The target was a zinc/iron-chelating domain-containing protein.

Target sequence: MRSCGSCTLCCKVLRVEALDKPAGAWCPSCRKGIGCEIYETRPGECRTFGCLWLADEQFPAEMKPERSKIVIALESGGGRVGVYVDPDTPTAWKRPETYAMLKRMAAVQAGRRGQVIVFIRDRAIAVLPDRDEDLGAANVAGKAIHYRQNMMTGRIEVEVTDSAAAPAA

Starting antibody Fv, with heavy (HC) and light (LC) chains each numbered sequentially: VH: EVQLVESGPGLVQPSQSLSITCTVSGFELSTYPIHWVRQSPGKGLEWLGVIAAKDFSLYNAAFISRLSITKDNSKSQVFFKMNSLQPNDTAVYYCDRDGNDDDDEEYWGQGTLVTVSA VL: DVLMTQSPLSLPVSLGDQASISCRSSQTLRFFFSNTFLEWYLQKPGQSPKLLIYKASNRAYGVPDRFSGSGSGTDFTLKISRVEAEDLGVYYCFQDYGLPYTFGGGTKLEIK

Predicted structure:
Amino acid sequence: MRSCGSCTLCCKVLRVEALDKPAGAWCPSCRKGIGCEIYETRPGECRTFGCLWLADEQFPAEMKPERSKIVIALESGGGRVGVYVDPDTPTAWKRPETYAMLKRMAAVQAGRRGQVIVFIRDRAIAVLPDRDEDLGAANVAGKAIHYRQNMMTGRIEVEVTDSAAAPAA
Amino acid sequence: EVQLVESGPGLVQPSQSLSITCTVSGFELSTYPIHWVRQSPGKGLEWLGVIAAKDFSLYNAAFISRLSITKDNSKSQVFFKMNSLQPNDTAVYYCDRDGNDDDDEEYWGQGTLVTVSA
Amino acid sequence: DVLMTQSPLSLPVSLGDQASISCRSSQTLRFFFSNTFLEWYLQKPGQSPKLLIYKASNRAYGVPDRFSGSGSGTDFTLKISRVEAEDLGVYYCFQDYGLPYTFGGGTKLEIK
């Protein structure tokens, strides 16, 4: 039913480690407005990516990423709603109807151990039911974002940690 | 098949702690969330909290200062502890297995009555 | 907190009647992919609650098709097309949209 058509925004906003492609920079294999030149052999990260606008026809038509400048994806089996913003329009996620939608997603995610994270290049912002929390340069390799319930207040708190990796063999 | 059985003290004195064990069978505790709900004449049904398949717990904010939910997957047991009980904590306490990604069926224990003496 | 308001509080019926129970939430429970985080439970005397309907309109396993749920956003209805004796008890709506999860106050379905 829905197709990307001329939309190629995910090829810009997503970080793709397999291609050493930073977030916010156009993928060299992308023909802007046409599509991915390596679609059939694209990395696993791109294969498992699911644009919410494509996946849910009830998602508002005006949220098509080429118009909204935002790619929204359900990641980690639904454990994260990733909100990838075109860095040329960094406030696109704060438009009133868009922001209200993100807050509704945050409310649902809070009870399901889920996250709503806005990504603008290397910057990550956690969208929580009661606040937004700027996490700094947390959209980079080696960083992990964790949610925890504060046992004294009941509020969800956010922690960014370094991912320790075993040495390569 | 799937069963949940709550085992609690029945009677608790004011200011004391409540401990309830939910013993489960017929499924792997490590793959399903377990909710706790209580039912009292004055307040009806109240959701208290959940322990997720990966041992992550979330609590109703009204109870979080005195509530702890933990589990031991190898023993198929979920442990509910609530401190500083008062007479209005008198209720039937239930554990409830919610569904997961592969299974949308839900099962409740029969509940255990906890009475806090006046 | 999301307030769940049920009506009526008591619903007397004759066996074979159609019954209709209302639940209203203080905010929308609708989410994407047609997910609506509203459930209906039946509690028979002396028993624990049992799930009847999940996601506003889906019958749980083993629930007869005389039970149907409907609703949009904030207004939800449970219908029983032909009430049987085994349907008597207290019906609760429940939201698991936002923390804390909350139940309605209940509707008692009872014989006239």

All structures and binding changes were computed rather than measured, reflecting how a prediction judged each variant's interface.

The first step made the substitution HC Y59F in CDR-H2, where tyrosine lay against target M151 and formed a backbone hydrogen bond with target Q149. Predicted binding was about the same, and the starting design remained the template. Phenylalanine held no steady target contact, suggesting that the tyrosine's interactions contributed little.

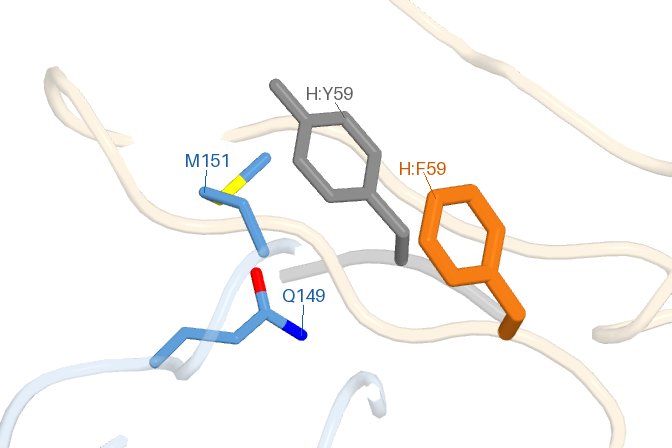
HC Y59F is shown near target Q149 and M151, with the old side chain gray, the new one orange and target residues blue. Throughout, dashed lines are the polar contacts of just the one model drawn; a bond that most other predictions lack is treated as absent in the text.

The next step combined HC K54W and F56Q, at two CDR-H2 positions resting on target R113, with LC L99G in CDR-L3, where leucine touched target A110 and G111. The calculation strongly disfavored the variant. It yielded no reliable binding pose, so the loss could not be traced to any one contact.

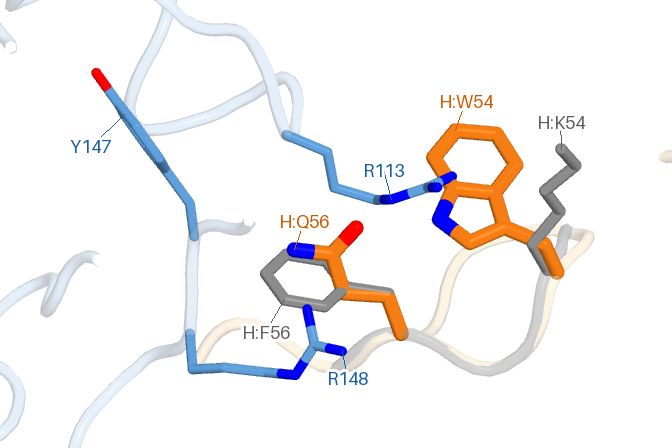
HC F56Q and K54W are overlaid on the template's pose beside target R113, Y147 and R148.

HC A52N, F56W and S57T were then tried with LC F32P in CDR-L1. HC F56 had rested on target R113, while HC A52 and S57 only grazed target R113 and Q149, respectively. LC F32 had contacted target F59, M101 and M105. This variant ranked better and became the template.

Tryptophan reached target Q149 and I156 as well as R113, and threonine hydrogen-bonded to target Q149 through both backbone and side chain, while asparagine remained peripheral. Proline settled against target L52 and M105, and nearby LC R30 gained a salt bridge to target D56. The broader aromatic ring, new polar bonds and a stiffer loop may all have helped, but none was tested alone.

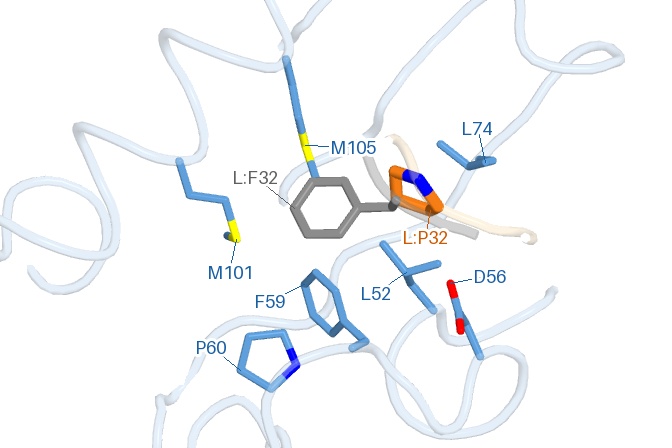
LC F32P is shown among target residues including L52, F59, M101 and M105.

On this template, HC N52T accompanied LC F33I, S34R and Y97L. LC F33 had nestled among target L52, A55, D56 and L74, and LC Y97 against target V108. HC N52 and LC S34 had merely brushed target R113 and D56, respectively. The set was predicted to diminish binding and was dropped. Isoleucine retained only target L52 and a backbone hydrogen bond to target D56, leucine stayed on target V108, and threonine and arginine found no steady partners. Despite a few gains, LC R30, P32 and F37 each lost a contact, hinting at a broader disturbance of CDR-L1.

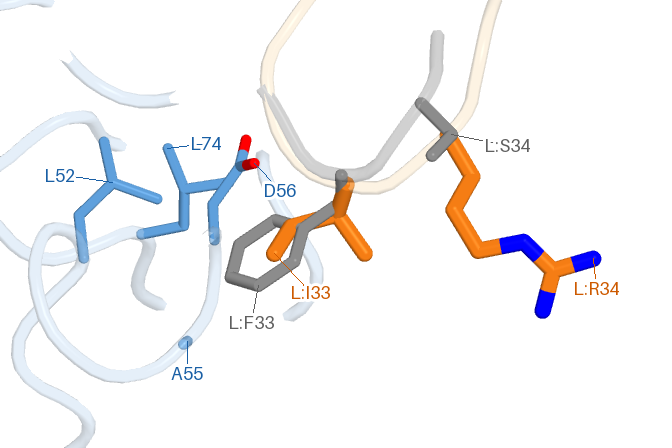
LC F33I and S34R appear beside target L52, A55, D56 and L74.

LC R30K, P32G and D96T followed. Arginine had bonded to target D56 and Q58, proline had touched target L52 and M105, and aspartate had formed a salt bridge with target R112. The result was expected to be a much weaker binder and could not be placed confidently. Altering two charge pairs while loosening a loop with glycine was a plausible cause.

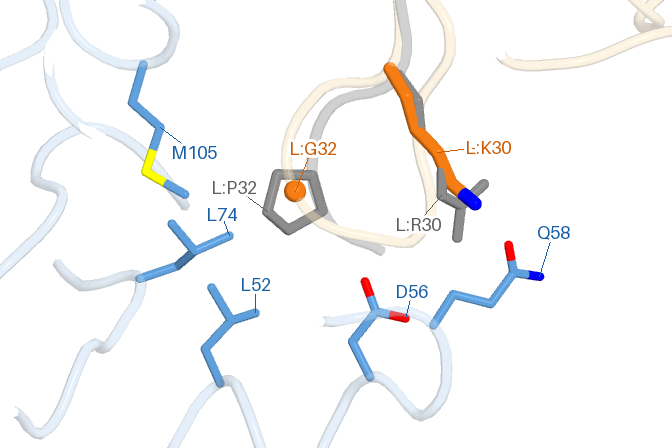
LC P32G and R30K are overlaid on the template's pose near target L52, D56, Q58 and M105.

Another step introduced LC F31I, F33S, G98S and Y101F. The two phenylalanines had covered a largely hydrophobic patch including target L52, L74, M105 and V108. Glycine had skimmed target A107, and tyrosine had hydrogen-bonded to the backbone of target G111. This combination ranked far worse. No dependable pose emerged, perhaps because nonpolar coverage shrank just as the tyrosine's hydroxyl was removed.

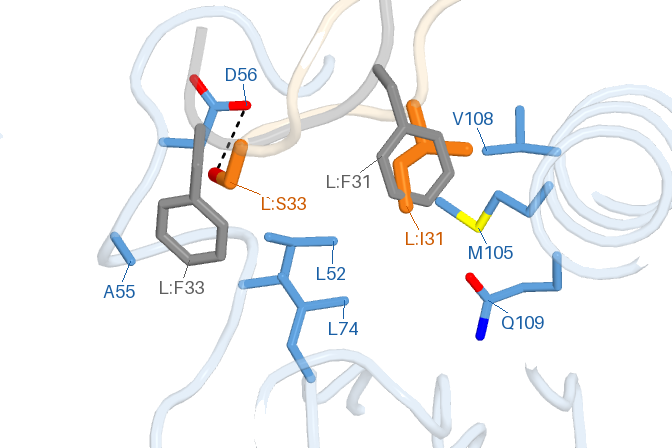
LC F31I and F33S are drawn with target residues including L52, L74, M105 and V108.

LC L99R alone replaced the leucine lying against target A110 and G111. It was predicted to diminish binding sharply, and the complex became uncertain. Alanine and glycine offer little beyond a methyl group and backbone, so this stretch of helix probably suited a compact nonpolar partner better than a long, charged one.

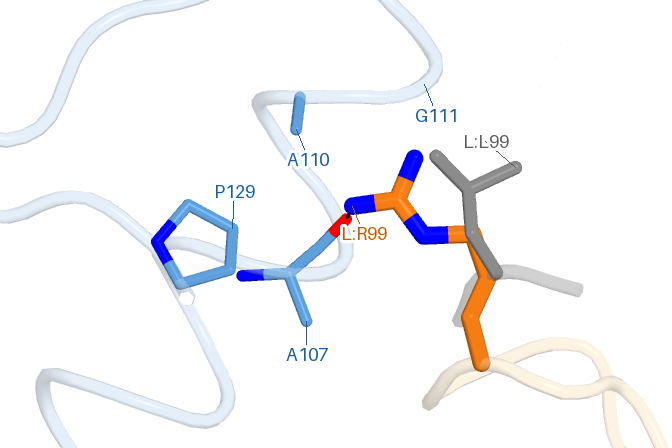
LC L99R is shown with target A107, A110, G111 and P129.

The same leucine was next changed by LC L99N, together with HC K54S and LC T28Q, whose original residues lightly touched target R113 and R104, respectively. This variant was also heavily disfavored by the calculation and lacked a credible pose. Putting a polar amide at LC 99 may have been costly, although the other substitutions could have contributed.

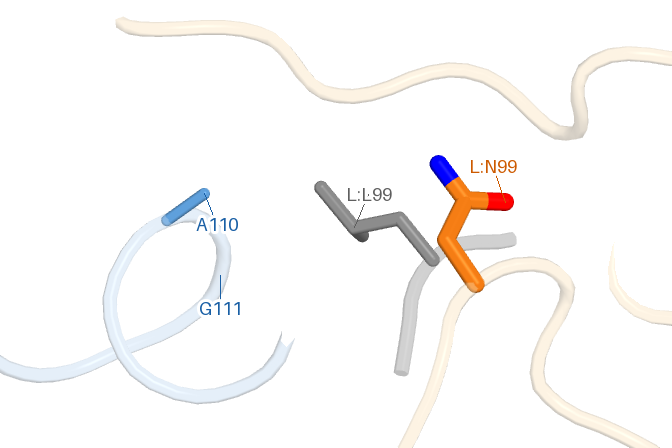
LC L99N appears next to target A110 and G111.

LC F33G removed the ring that contacted target L52, A55, D56 and L74. The ranking hardly moved, and the template was kept. Glycine preserved the backbone hydrogen bond to target D56, while LC F31 gained contact with target V81 and LC P32 with target F59. The neighbors apparently compensated for the missing ring, showing how a side chain with many contacts could still be dispensable.

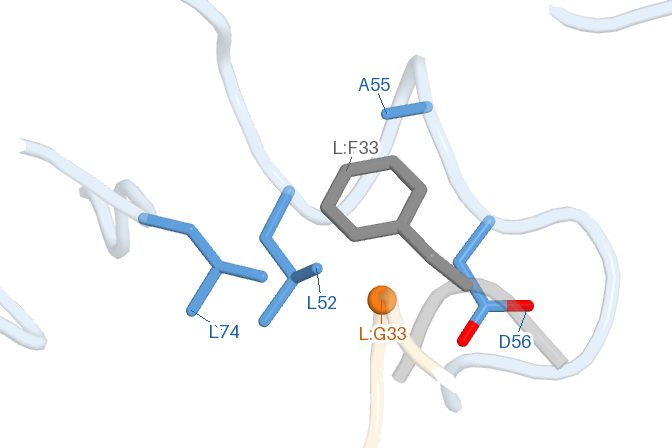
LC F33G is shown against target L52, A55, D56 and L74.

LC R30H exchanged the arginine that formed a salt bridge with target D56 and a hydrogen bond with target Q58. The variant ranked worse. Histidine hydrogen-bonded to target D56 and still touched Q58, but this shorter, mostly neutral residue made no salt bridge. LC L99 and Y101 also lost their contacts with target G111, so the charge pair may have helped position the whole light chain.

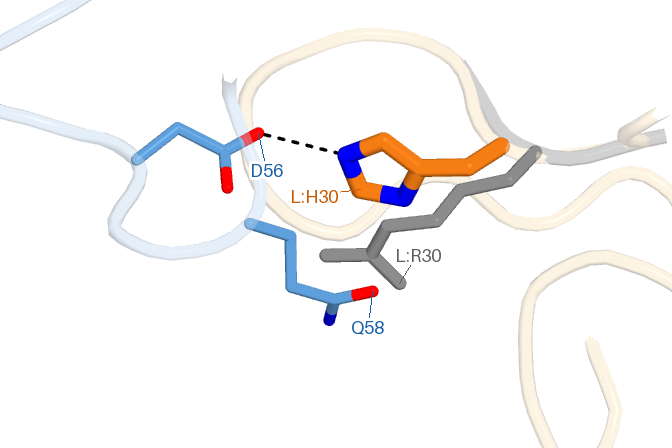
LC R30H is drawn beside target D56 and Q58.

HC W56Y and L58Q were then paired with LC F31L and F37W. The original HC residues had covered target R113, Q149, I156 and G111. Both LC phenylalanines had touched target V108, with LC F31 also on target L74 and M105 and LC F37 on target R112. Predicted binding fell steeply. Without a trustworthy pose the cause stayed unclear, though resizing three aromatic residues at once could have spoiled the fit.

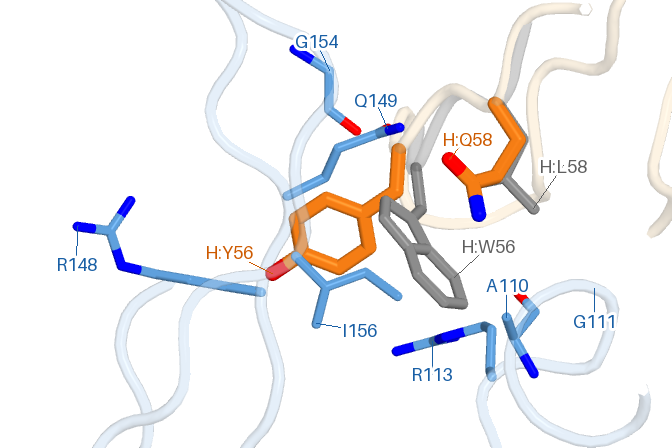
HC W56Y and L58Q are overlaid on the template's pose near target G111, R113, Q149 and I156.

LC F33L, F37D and Y101D replaced, in turn, the ring beside target L52 and L74, the ring on target V108 and R112, and the hydrogen-bond donor to target G111. The calculation strongly disfavored this set and left its placement unresolved. Even with target R112 nearby, short, charged aspartates were probably poor replacements for aromatic surface and reach.

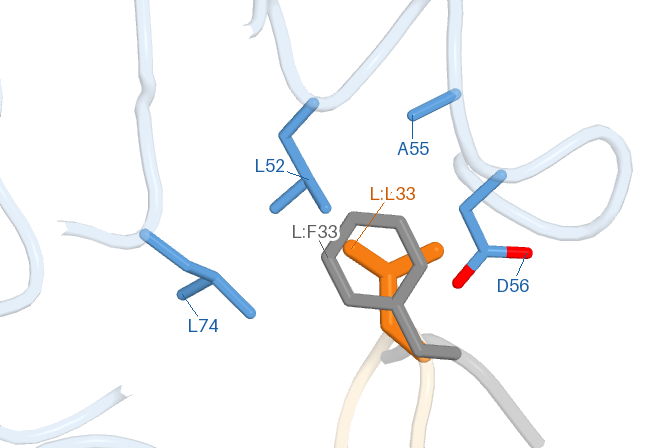
LC F33L appears with target L52, A55, D56 and L74.

HC K54D reversed the charge of a lysine that only grazed target R113. The substitution was predicted to boost binding and was carried into the template. Aspartate formed a salt bridge with that arginine, so the gain likely came from turning repulsion between two positive charges into attraction.

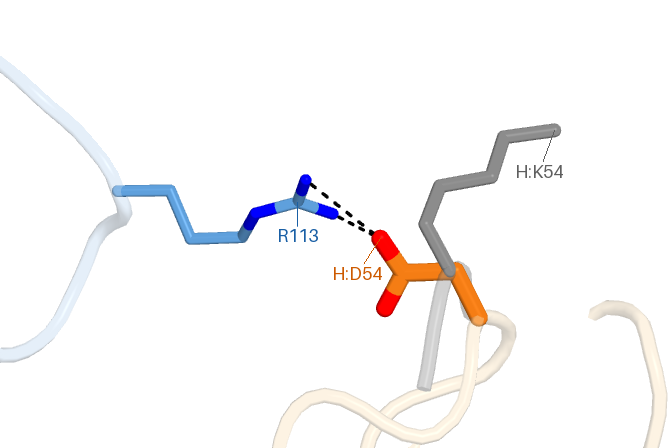
HC K54D is shown beside target R113.

The following step combined HC I34V in CDR-H1 with LC F33G and G98L. Isoleucine had made no steady target contact, phenylalanine had lain among target L52, A55, D56 and L74, and glycine had scarcely reached target A107. The variant ranked far better, and all three substitutions entered the template.

LC L98 now packed against target A107 and V108, and LC G33 kept the backbone bond to target D56. HC N52 closed onto target R113 and LC F31 reached target V81, although the losses included the salt bridge from LC D96 to target R112. Because LC F33G had been neutral earlier and HC V34 still lacked a target partner, the leucine's hydrophobic packing was the likeliest explanation, though it was not isolated.

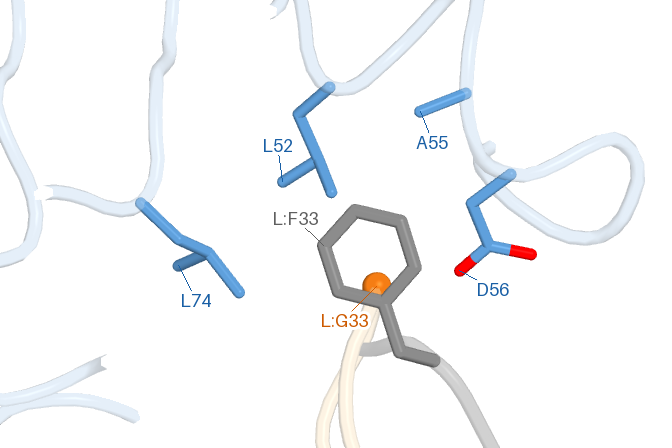
LC F33G is drawn with target L52, A55, D56 and L74.

HC L58V, LC L98G and LC L99G then shortened three leucines. LC L98 had covered target A107 and V108, and the other two had met target G111. A much weaker binder was predicted. None of the replacements kept a steady contact, suggesting that the target helix needed side chains long enough to reach it.

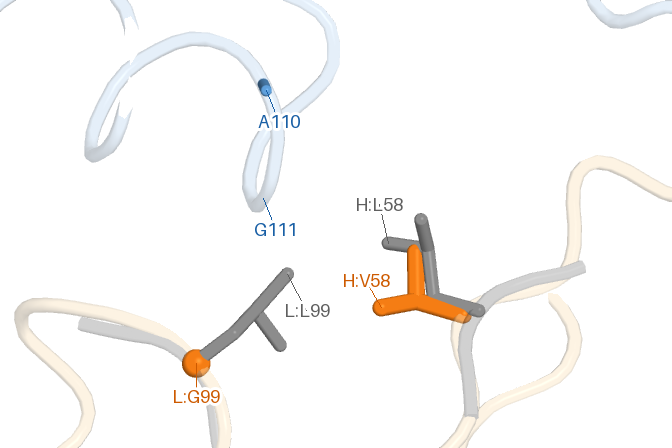
HC L58V and LC L99G appear near target A110 and G111.

HC L58I was tried with LC D96A, L99D and Y101F. Both leucines had rested on target G111, tyrosine had bonded to its backbone, and LC D96 had made a backbone hydrogen bond with target R112. The variant ranked far worse. Isoleucine and alanine preserved their positions' contacts, whereas the new aspartate disengaged and phenylalanine, lacking a hydroxyl, lost the hydrogen bond. The changes at LC 99 and 101 were therefore the more probable causes.

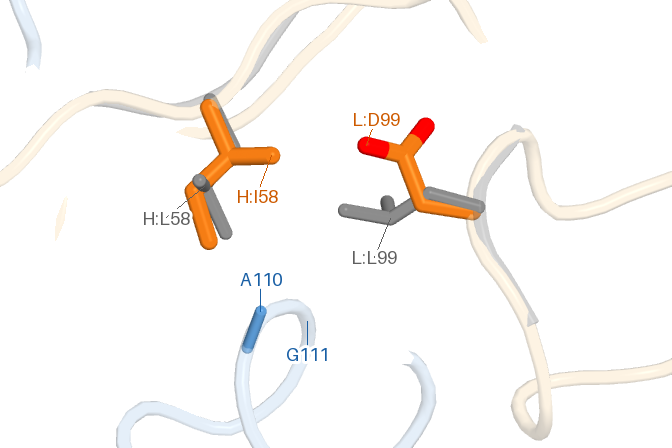
HC L58I and LC L99D are shown by target A110 and G111.

The best design carried HC I34V, A52N, K54D, F56W and S57T with LC F32P, F33G and G98L. It ranked far better than the start, and its interface was predicted with confidence.

Final sequence: VH: EVQLVESGPGLVQPSQSLSITCTVSGFELSTYPVHWVRQSPGKGLEWLGVINADDWTLYNAAFISRLSITKDNSKSQVFFKMNSLQPNDTAVYYCDRDGNDDDDEEYWGQGTLVTVSA VL: DVLMTQSPLSLPVSLGDQASISCRSSQTLRFPGSNTFLEWYLQKPGQSPKLLIYKASNRAYGVPDRFSGSGSGTDFTLKISRVEAEDLGVYYCFQDYLLPYTFGGGTKLEIK

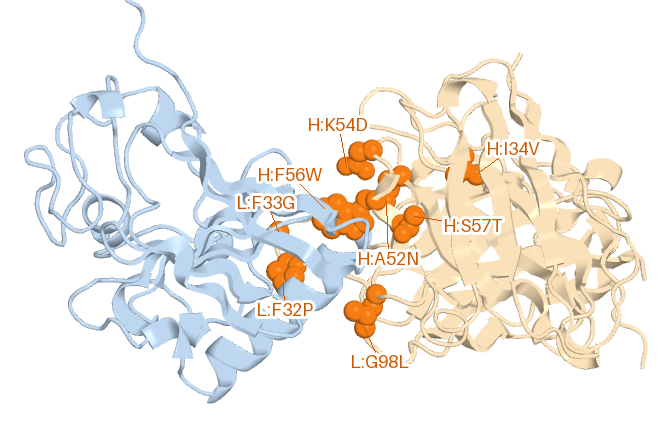
The whole complex shows the target in pale blue and the binder in pale orange, with side chains that differ from the start as orange spheres.

Overall, the predictions favored hydrophobic coverage of the target helix from M105 to R112, supplied by aromatic residues at LC 31, 37 and 97 and leucines at LC 98, LC 99 and HC 58, with LC Y101 bonding to the backbone of target G111. They also favored complementary charges, with HC D54 facing target R113 and LC R30 facing target D56. Tryptophan at HC 56, threonine at HC 57 and proline at LC 32 were favored as part of a group, while LC 33 made its backbone bond without needing a side chain. The calculation disfavored histidine at LC 30 and every variant with glycine, a polar residue or a charge at LC 99, as well as combinations that shortened the helix-facing leucines or removed the hydroxyl of LC Y101.